Designing an antibody against a ParE-like toxin domain

How does a protein grip a surface that is both charged and greasy? This site, on a ParE-like toxin domain-containing protein from the PVC group, is largely helical and mixes lysines and aspartates with aromatic rings. A binder must cover the rings without leaving buried charges unpaired.

The target: MTSHALKSFWKCYDKLPAHIQKLADKNFALFKGNPWHPSLGFSKKGEIYTVEIGRSYRALARERNGHYYWFWIGTHEEYNKFQF

The starting antibody Fv: VH: DVQLQESGPSLVKPSQTLSLTCSVTGDVDTVHILSWIRKFPGNRLEYMGYVLSYGITDYNPSLKSRISITRDTSKNQYYLDLNSVTTEDTATYYCANLINNYWGQGTLVTVSA VL: DIVLTQSPATLSVTPGNSVSLSCRASQSVFENLHWYQQKSHESPRLLIKFADDLVSGIPSRFSGSGSGTDFTLSINSVETEDFGMYFCQQFDRFLTTFGGGTKLEIK

Folding the sequences together gives this model.
Amino acid sequence: MTSHALKSFWKCYDKLPAHIQKLADKNFALFKGNPWHPSLGFSKKGEIYTVEIGRSYRALARERNGHYYWFWIGTHEEYNKFQF
Amino acid sequence: DVQLQESGPSLVKPSQTLSLTCSVTGDVDTVHILSWIRKFPGNRLEYMGYVLSYGITDYNPSLKSRISITRDTSKNQYYLDLNSVTTEDTATYYCANLINNYWGQGTLVTVSA
Amino acid sequence: DIVLTQSPATLSVTPGNSVSLSCRASQSVFENLHWYQQKSHESPRLLIKFADDLVSGIPSRFSGSGSGTDFTLSINSVETEDFGMYFCQQFDRFLTTFGGGTKLEIK
Repeated sequence: MTSHALKSFWKCYDKLPAHIQKLADKNFALFKGNPWHPSLGFSKKGEIYTVEIGRSYRALARERNGHYYWFWIGTHEEYNKFQF
Repeated sequence: DVQLQESGPSLVKPSQTLSLTCSVTGDVDTVHILSWIRKFPGNRLEYMGYVLSYGITDYNPSLKSRISITRDTSKNQYYLDLNSVTTEDTATYYCANLINNYWGQGTLVTVSA
Repeated sequence: DIVLTQSPATLSVTPGNSVSLSCRASQSVFENLHWYQQKSHESPRLLIKFADDLVSGIPSRFSGSGSGTDFTLSINSVETEDFGMYFCQQFDRFLTTFGGGTKLEIK
């Protein structure tokens, strides 16, 4: 499974607490091996794919031709405000 | 701030295992990924691989059969083991956190009979 | 497998002149391309991140451009402290690669 982290993702990532950055790194390593790993909660809402980063954080991607382009990471509360 | 420092032998014989330590000091909780990079005598850099603080690793395919990167979180230390070395493994070895842009000073390891 | 090809391998320049260094990726890396400087006996120093974002503390004579597969590092009015090796690095996934480097030397 091929995924890419865009510049906008990394700008969001830089603002995260250190323990969430650690968990994000773990989850994206797991995604590389198996995007359907149970702890990821990988799912699609509209045209956007999501994974869970702990209980309180989410990361968002768009998909093109089997590639996932992660463009945002933030709190679950922020994610809910961006509902599509 | 975080400081990274490599340590280990400066001379290793061919066929042996090259073993290095990266010691992390300062804000150690911010180091959640540790990478090893080496610079060959011709000034070429090679990314070797990483380990996450959770223990997940990934390695450069060219090294995958010979490399192991591990950690001891209680000591804030990270380790590189490279098996079956040859003279072509002579290089300056760096540990780094590339996400936060922290680099060690580098340690030269010479592989020679 | 992403390969980064830097050119030229060596670039000789008189201080005060401007130069451009090339990095070409074998497949698109979007803007996930970074530039490092490495002087003798020093660790690599990050200059530019995400193709064109100048790192805090790096002189404004350094700039980057490009996206996708073709990237350029420009040095306006080269100073004597600028001589050394320059590397591009792709950071599209956790496992990263470096280019072969360009040596900037005094003419």

All structures and binding changes here come from a model that evaluates predicted interfaces, and none is measured. Numbering runs sequentially along each chain. Antibody residues are marked heavy or light, and unmarked residues belong to the target. Each variant is built on, and compared with, the best design so far, called the baseline.

Q: Should we expect heavy D29→A to boost binding?

A: No, expect about the same. This CDR-H1 aspartate only grazes A18, and alanine makes no lasting contact, so there seems little to lose.

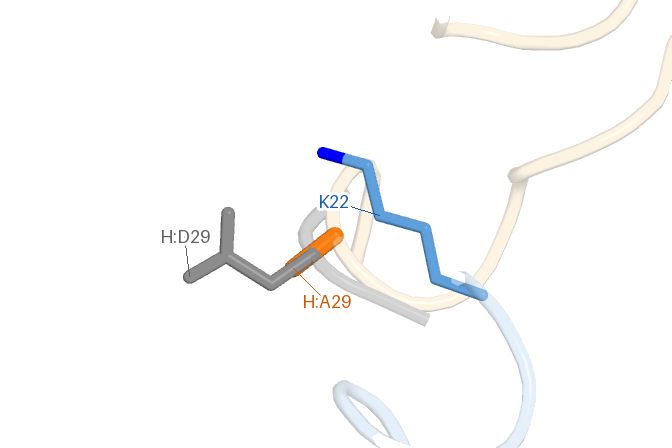
Heavy D29→A near target K22, with the old side chain gray, the new one orange and target residues blue. Each close-up shows one of several predicted models, with close polar atoms joined by dashes; the description keeps to bonds found in a majority of the models.

Q: Does heavy Y54→F leave binding intact?

A: Yes, the prediction is essentially untouched. In CDR-H2, tyrosine lies against K22 and K26, while phenylalanine keeps only K26. Lysine's long carbon stem suits either ring, and the hydroxyl appears dispensable. The baseline stands.

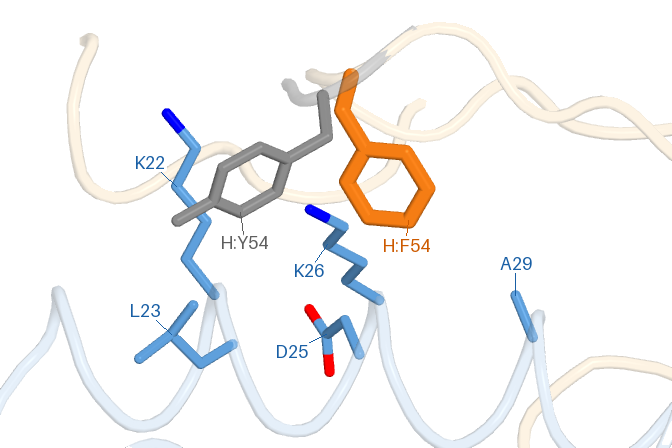
Heavy Y54→F beside target K22, D25 and K26.

Q: Should we worry that heavy I56→W with heavy D58→E might wreck binding?

A: No, the model suggests they leave it alone. Isoleucine touches K26, A29 and L30, whereas tryptophan reaches only A29. Glutamate preserves the salt bridge to K32 and adds packing against it. With no net gain, neither mutation is kept.

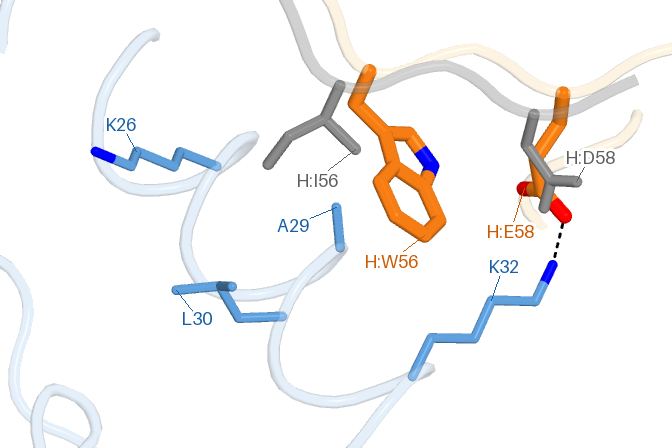
Heavy I56→W and D58→E with target K26, A29, L30 and K32.

Q: Should we expect a boost from heavy I56→L, light F50→P and light F94→L?

A: No, expect a steep decline. The model cannot place this variant reliably, so its contacts are unknown. In the baseline, light F50 covers K7 and W10, and light F94 covers D25, F28 and A29. Removing both rings is a plausible cause, though heavy 56 changes too.

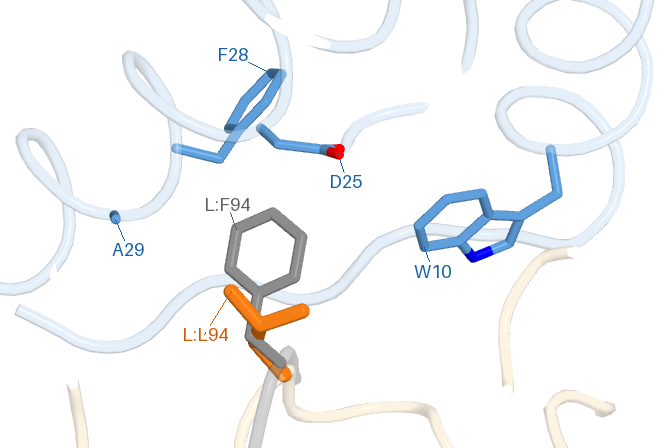
Light F94→L, laid onto the earlier design's pose, with target W10, D25, F28 and A29.

Q: Is binding preserved with heavy I99→R?

A: Yes, and it is predicted to improve. At this CDR-H3 position, isoleucine simply rests against Y13. Arginine packs against both W10 and Y13, hydrogen-bonds to Y13 and forms a salt bridge with D25. Its long stem and flat, charged tip seem well matched to aromatics beside an acid. Although heavy I56 loses touch with L30, this becomes the baseline.

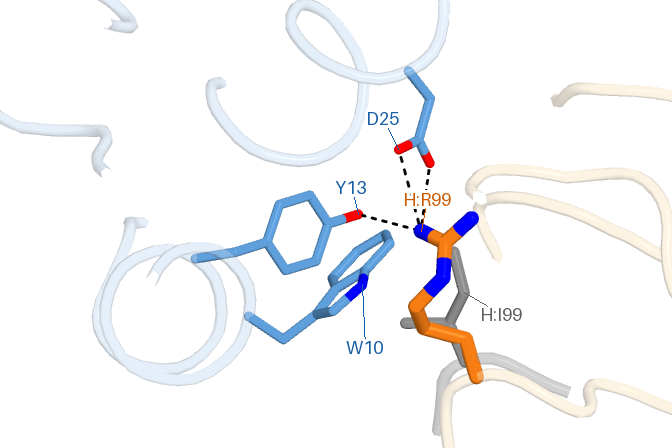
Heavy I99→R among target W10, Y13 and D25.

Q: Is there reason to fear light N32→F with light D53→S?

A: Yes, binding is predicted to worsen sharply, and no dependable pose emerges. The asparagine hydrogen-bonds to the backbone of A5, and the aspartate pairs with K7. Phenylalanine cannot make that bond and serine has no charge, so either loss could matter.

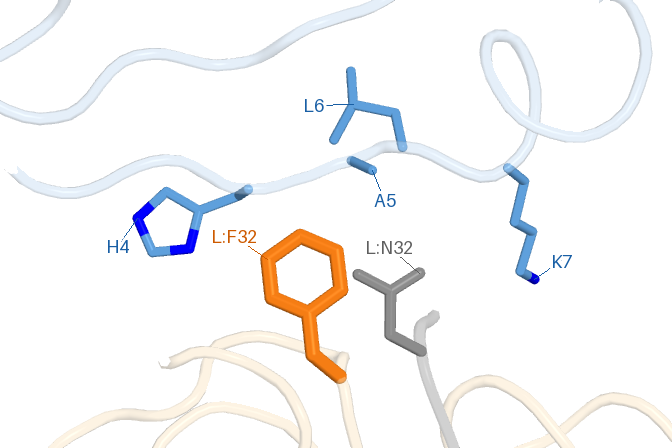
Light N32→F near target H4, A5, L6 and K7.

Q: Are heavy L52→Y, light E31→L and light F50→L likely to strengthen binding?

A: No, a large drop is predicted, again without a trustworthy pose. Heavy L52 ordinarily packs against D25, and light E31 brushes K7. Stripping both an acid and a ring from around K7 may hurt, as may the added bulk near D25.

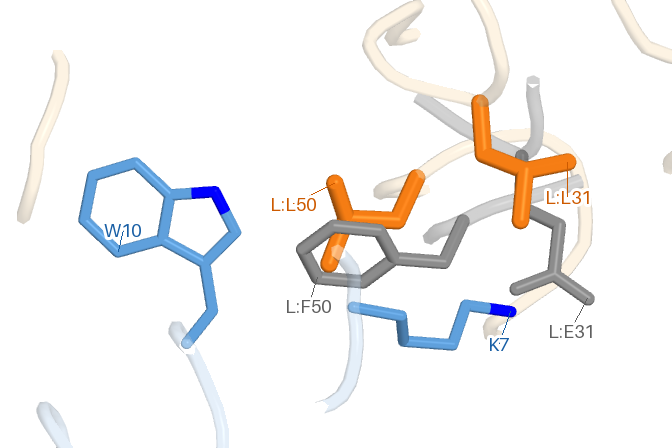
Light F50→L and E31→L beside target K7 and W10.

Q: Does binding survive heavy Y54→D, light E31→D and light D53→Q?

A: No, it is badly impaired in the model. Light D31 gains a salt bridge to K7, but light Q53 gives one up. Heavy D54 keeps K26 and loses K22, while heavy I56 shifts from A29 to L30. An acid near lysines sounds attractive, yet it may be a poor substitute for a ring covering their stems. The three effects cannot be separated.

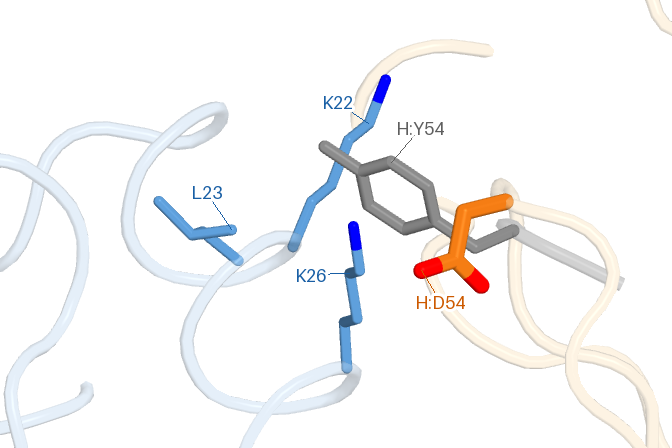
Heavy Y54→D with target K22, L23 and K26.

Q: Might heavy D29→E with light F91→M spoil binding?

A: No, the prediction hardly moves. Glutamate merely skims A18 and K22. Light F91 has only a faint contact with W10 in this baseline, and methionine lets it go. Both appear marginal here, and neither mutation is kept.

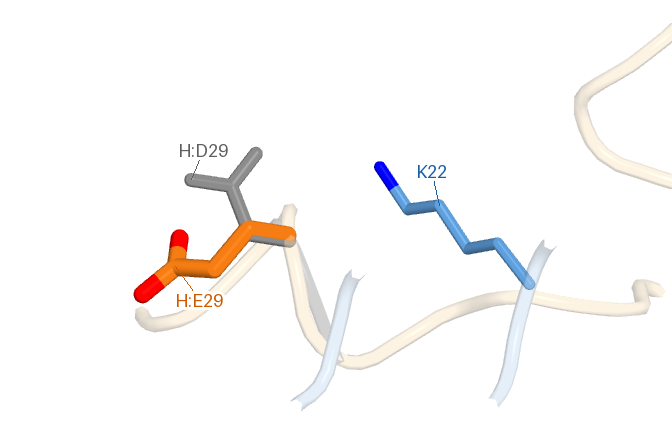
Heavy D29→E near target K22.

Q: Should we expect heavy L52→A with heavy Y54→W to help?

A: No, expect no real change. Alanine gives up D25, which the tryptophan now covers along with K22 and K26. The larger ring may compensate for its smaller neighbor, although heavy H32 loses its hydrogen bond to Q21 and heavy I56 leaves K26 and A29. The baseline holds.

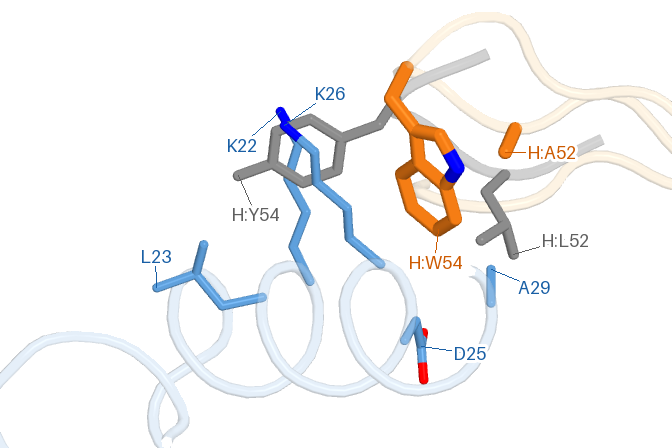
Heavy Y54→W and L52→A with target K22, D25 and K26.

Q: Do heavy L52→V and light F50→W leave binding intact?

A: No, computed binding falls a long way. Valine scarcely reaches D25, while tryptophan still meets K7 and W10. Elsewhere, heavy H32 loses A18 and heavy D29 gains a salt bridge to K22. These contacts do not explain so large a drop, though the bigger ring may fit awkwardly.

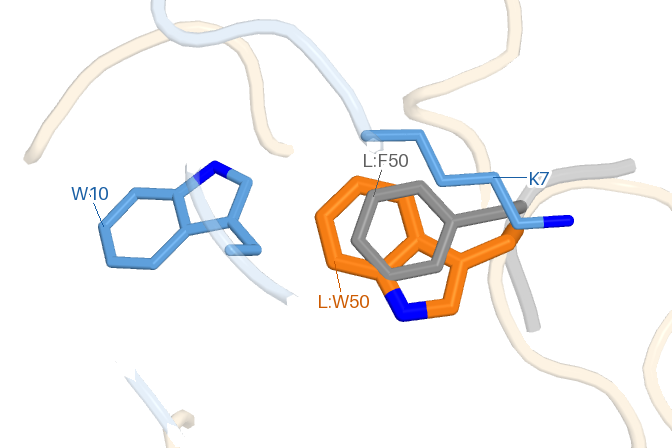
Light F50→W against target K7 and W10.

Q: Should heavy Y54→F with light R93→V worry us?

A: No, the pair should enhance binding, by the model's account. Phenylalanine retains K22 and K26, though heavy I56 loses K26. In CDR-L3, valine settles against S3, which arginine barely reached. Since heavy Y54→F alone was neutral on an earlier baseline, the valine is the likelier contributor, perhaps by removing a positive charge facing a lysine-rich site. Both mutations enter the baseline.

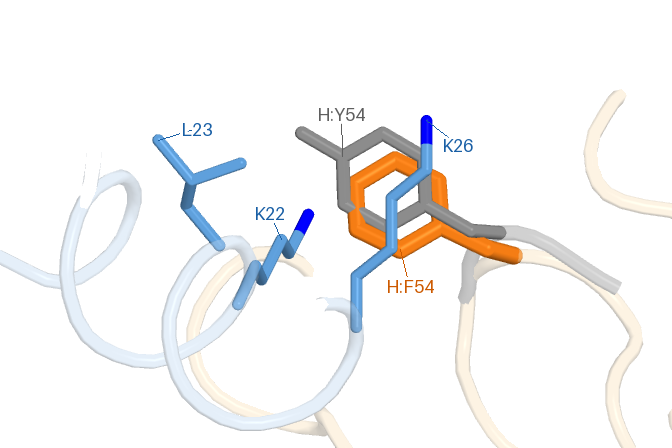
Heavy Y54→F beside target K22, L23 and K26.

Q: Can we expect a boost from heavy R99→W, light F50→E and light D52→Y?

A: No, expect a severe decline, with no reliable pose to inspect. Heavy R99's salt bridge to D25 and light D52's to K7 both become impossible, and a charge replaces the ring that covered W10. Any of these could be costly.

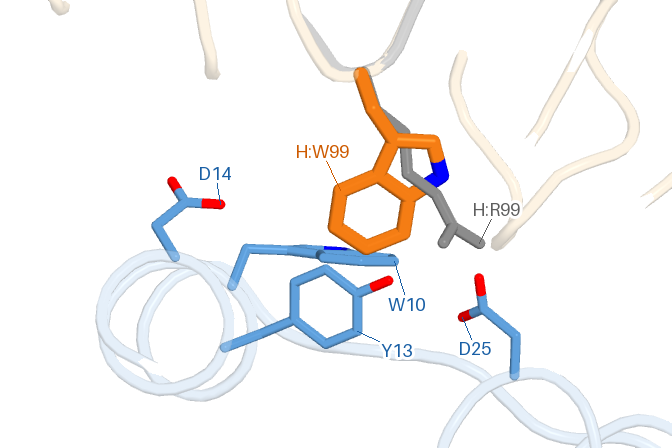
Heavy R99→W, laid onto the earlier design's pose, with target W10, Y13, D14 and D25.

Q: Does binding hold up with heavy H32→Y and light F30→I?

A: No, it is predicted to suffer greatly. Histidine packs against A18, Q21 and K22 and hydrogen-bonds to Q21, while tyrosine loses both A18 and that bond. Isoleucine keeps L6 and Y69 but misses H4, and light D53 loses a salt bridge to K11. The damage may come from several places.

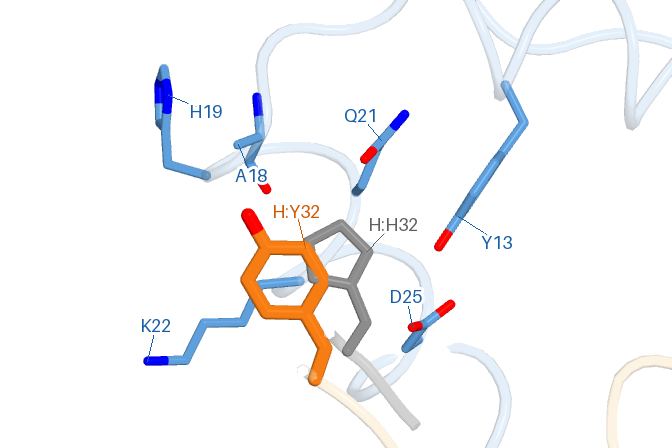
Heavy H32→Y among target A18, Q21, K22 and D25.

Q: Should we be uneasy about heavy H32→Y with light F50→V?

A: Yes, predicted binding is far weaker. This time tyrosine hydrogen-bonds to D25, abandoning A18 and Q21. Valine still touches K7 and W10, but heavy R99 loses W10 and light D53 loses K11. New links, including light K49 to D14, evidently do not compensate. The tyrosine is a suspect in both variants, though it never appears alone.

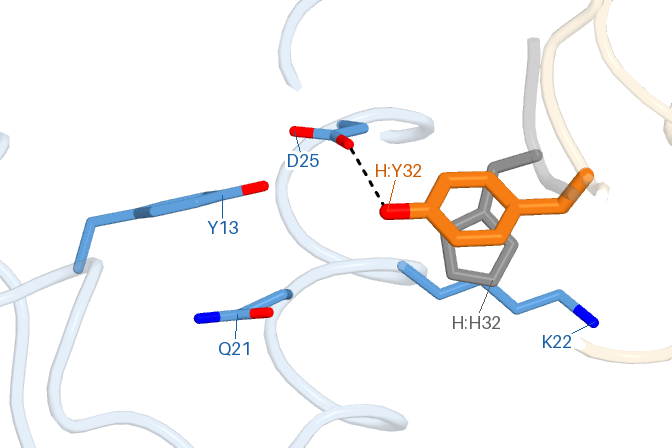
Heavy H32→Y with target Y13, Q21, K22 and D25, the old binder laid onto the new pose.

Q: Should we expect light F94→H to boost binding?

A: No, expect a decline. Phenylalanine lies across D25, F28 and A29, but histidine leaves all three for K32. Light F91 gains packing on W10, yet the variant still loses. This single mutation suggests that the patch prefers a nonpolar ring to a polar one.

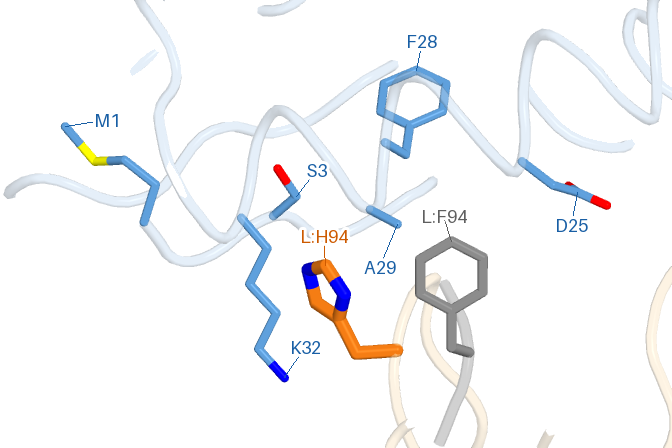
Light F94→H near target D25, F28, A29 and K32.

Q: Do heavy D29→S, heavy N100→R and light V93→W leave binding intact?

A: Yes, and the model says they improve it. Where valine touched only S3, tryptophan hydrogen-bonds to S3, including its backbone, and packs against H4, A5, F9, W10, F28 and W70. A broad ring with a hydrogen-bond donor suits such an aromatic cluster. Heavy R100 bonds to Q21, where asparagine had no steady contact, heavy S29 just grazes A18, and light F91 packs on W10. The tryptophan looks important, but its share is not isolated. All three are kept.

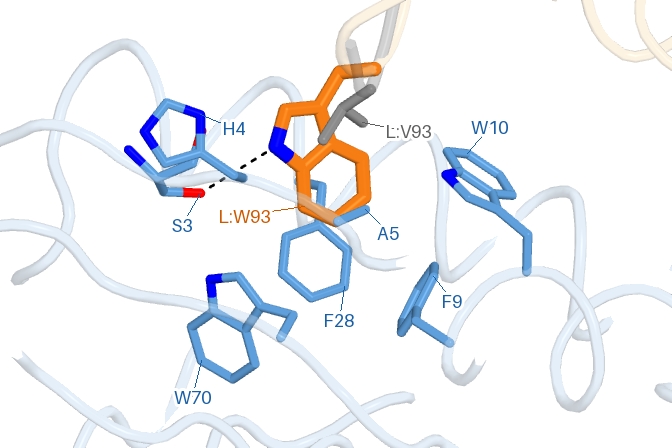
Light V93→W among target S3, H4, A5, F9, W10, F28 and W70.

That variant is the best overall, with a confidently modelled interface and far better predicted binding than the start. Relative to the start, it carries heavy D29→S, Y54→F, I99→R and N100→R, and light R93→W.

The final design: VH: DVQLQESGPSLVKPSQTLSLTCSVTGDVSTVHILSWIRKFPGNRLEYMGYVLSFGITDYNPSLKSRISITRDTSKNQYYLDLNSVTTEDTATYYCANLRRNYWGQGTLVTVSA VL: DIVLTQSPATLSVTPGNSVSLSCRASQSVFENLHWYQQKSHESPRLLIKFADDLVSGIPSRFSGSGSGTDFTLSINSVETEDFGMYFCQQFDWFLTTFGGGTKLEIK

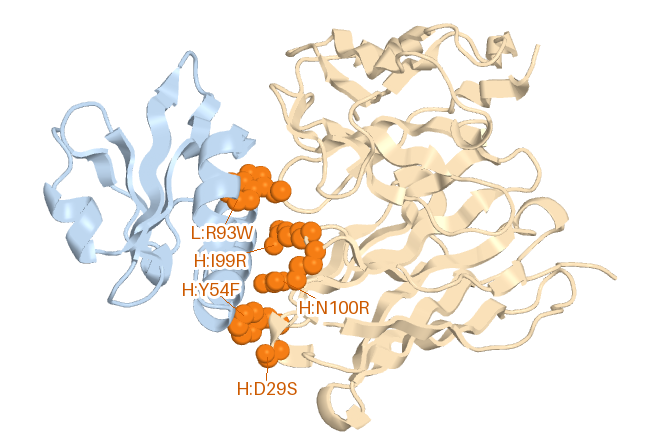
The final complex, with the target pale blue, the binder pale orange and side chains that differ from the start as orange spheres.

So what does this target want? The predictions favor rings over its aromatic patches: tryptophan at light 93, and phenylalanine at light 94 on F28, light 50 on W10 and light 30 on H4, L6 and Y69. They favor arginine at heavy 99, linking W10 and Y13 to D25. The preferred design also keeps acids at light 52 and 53 for K7 and K11, an acid at heavy 58 for K32, and hydrogen bonds from light N32 to A5, light D92 to H4, and heavy H32 and heavy R100 to Q21.

Heavy 29 appears tolerant, and heavy 54 accepts several aromatics. The predictions argue against histidine at light 94. They also caution against replacing light F50 or heavy H32, or removing the acids facing K7, though that evidence comes only from combined mutations.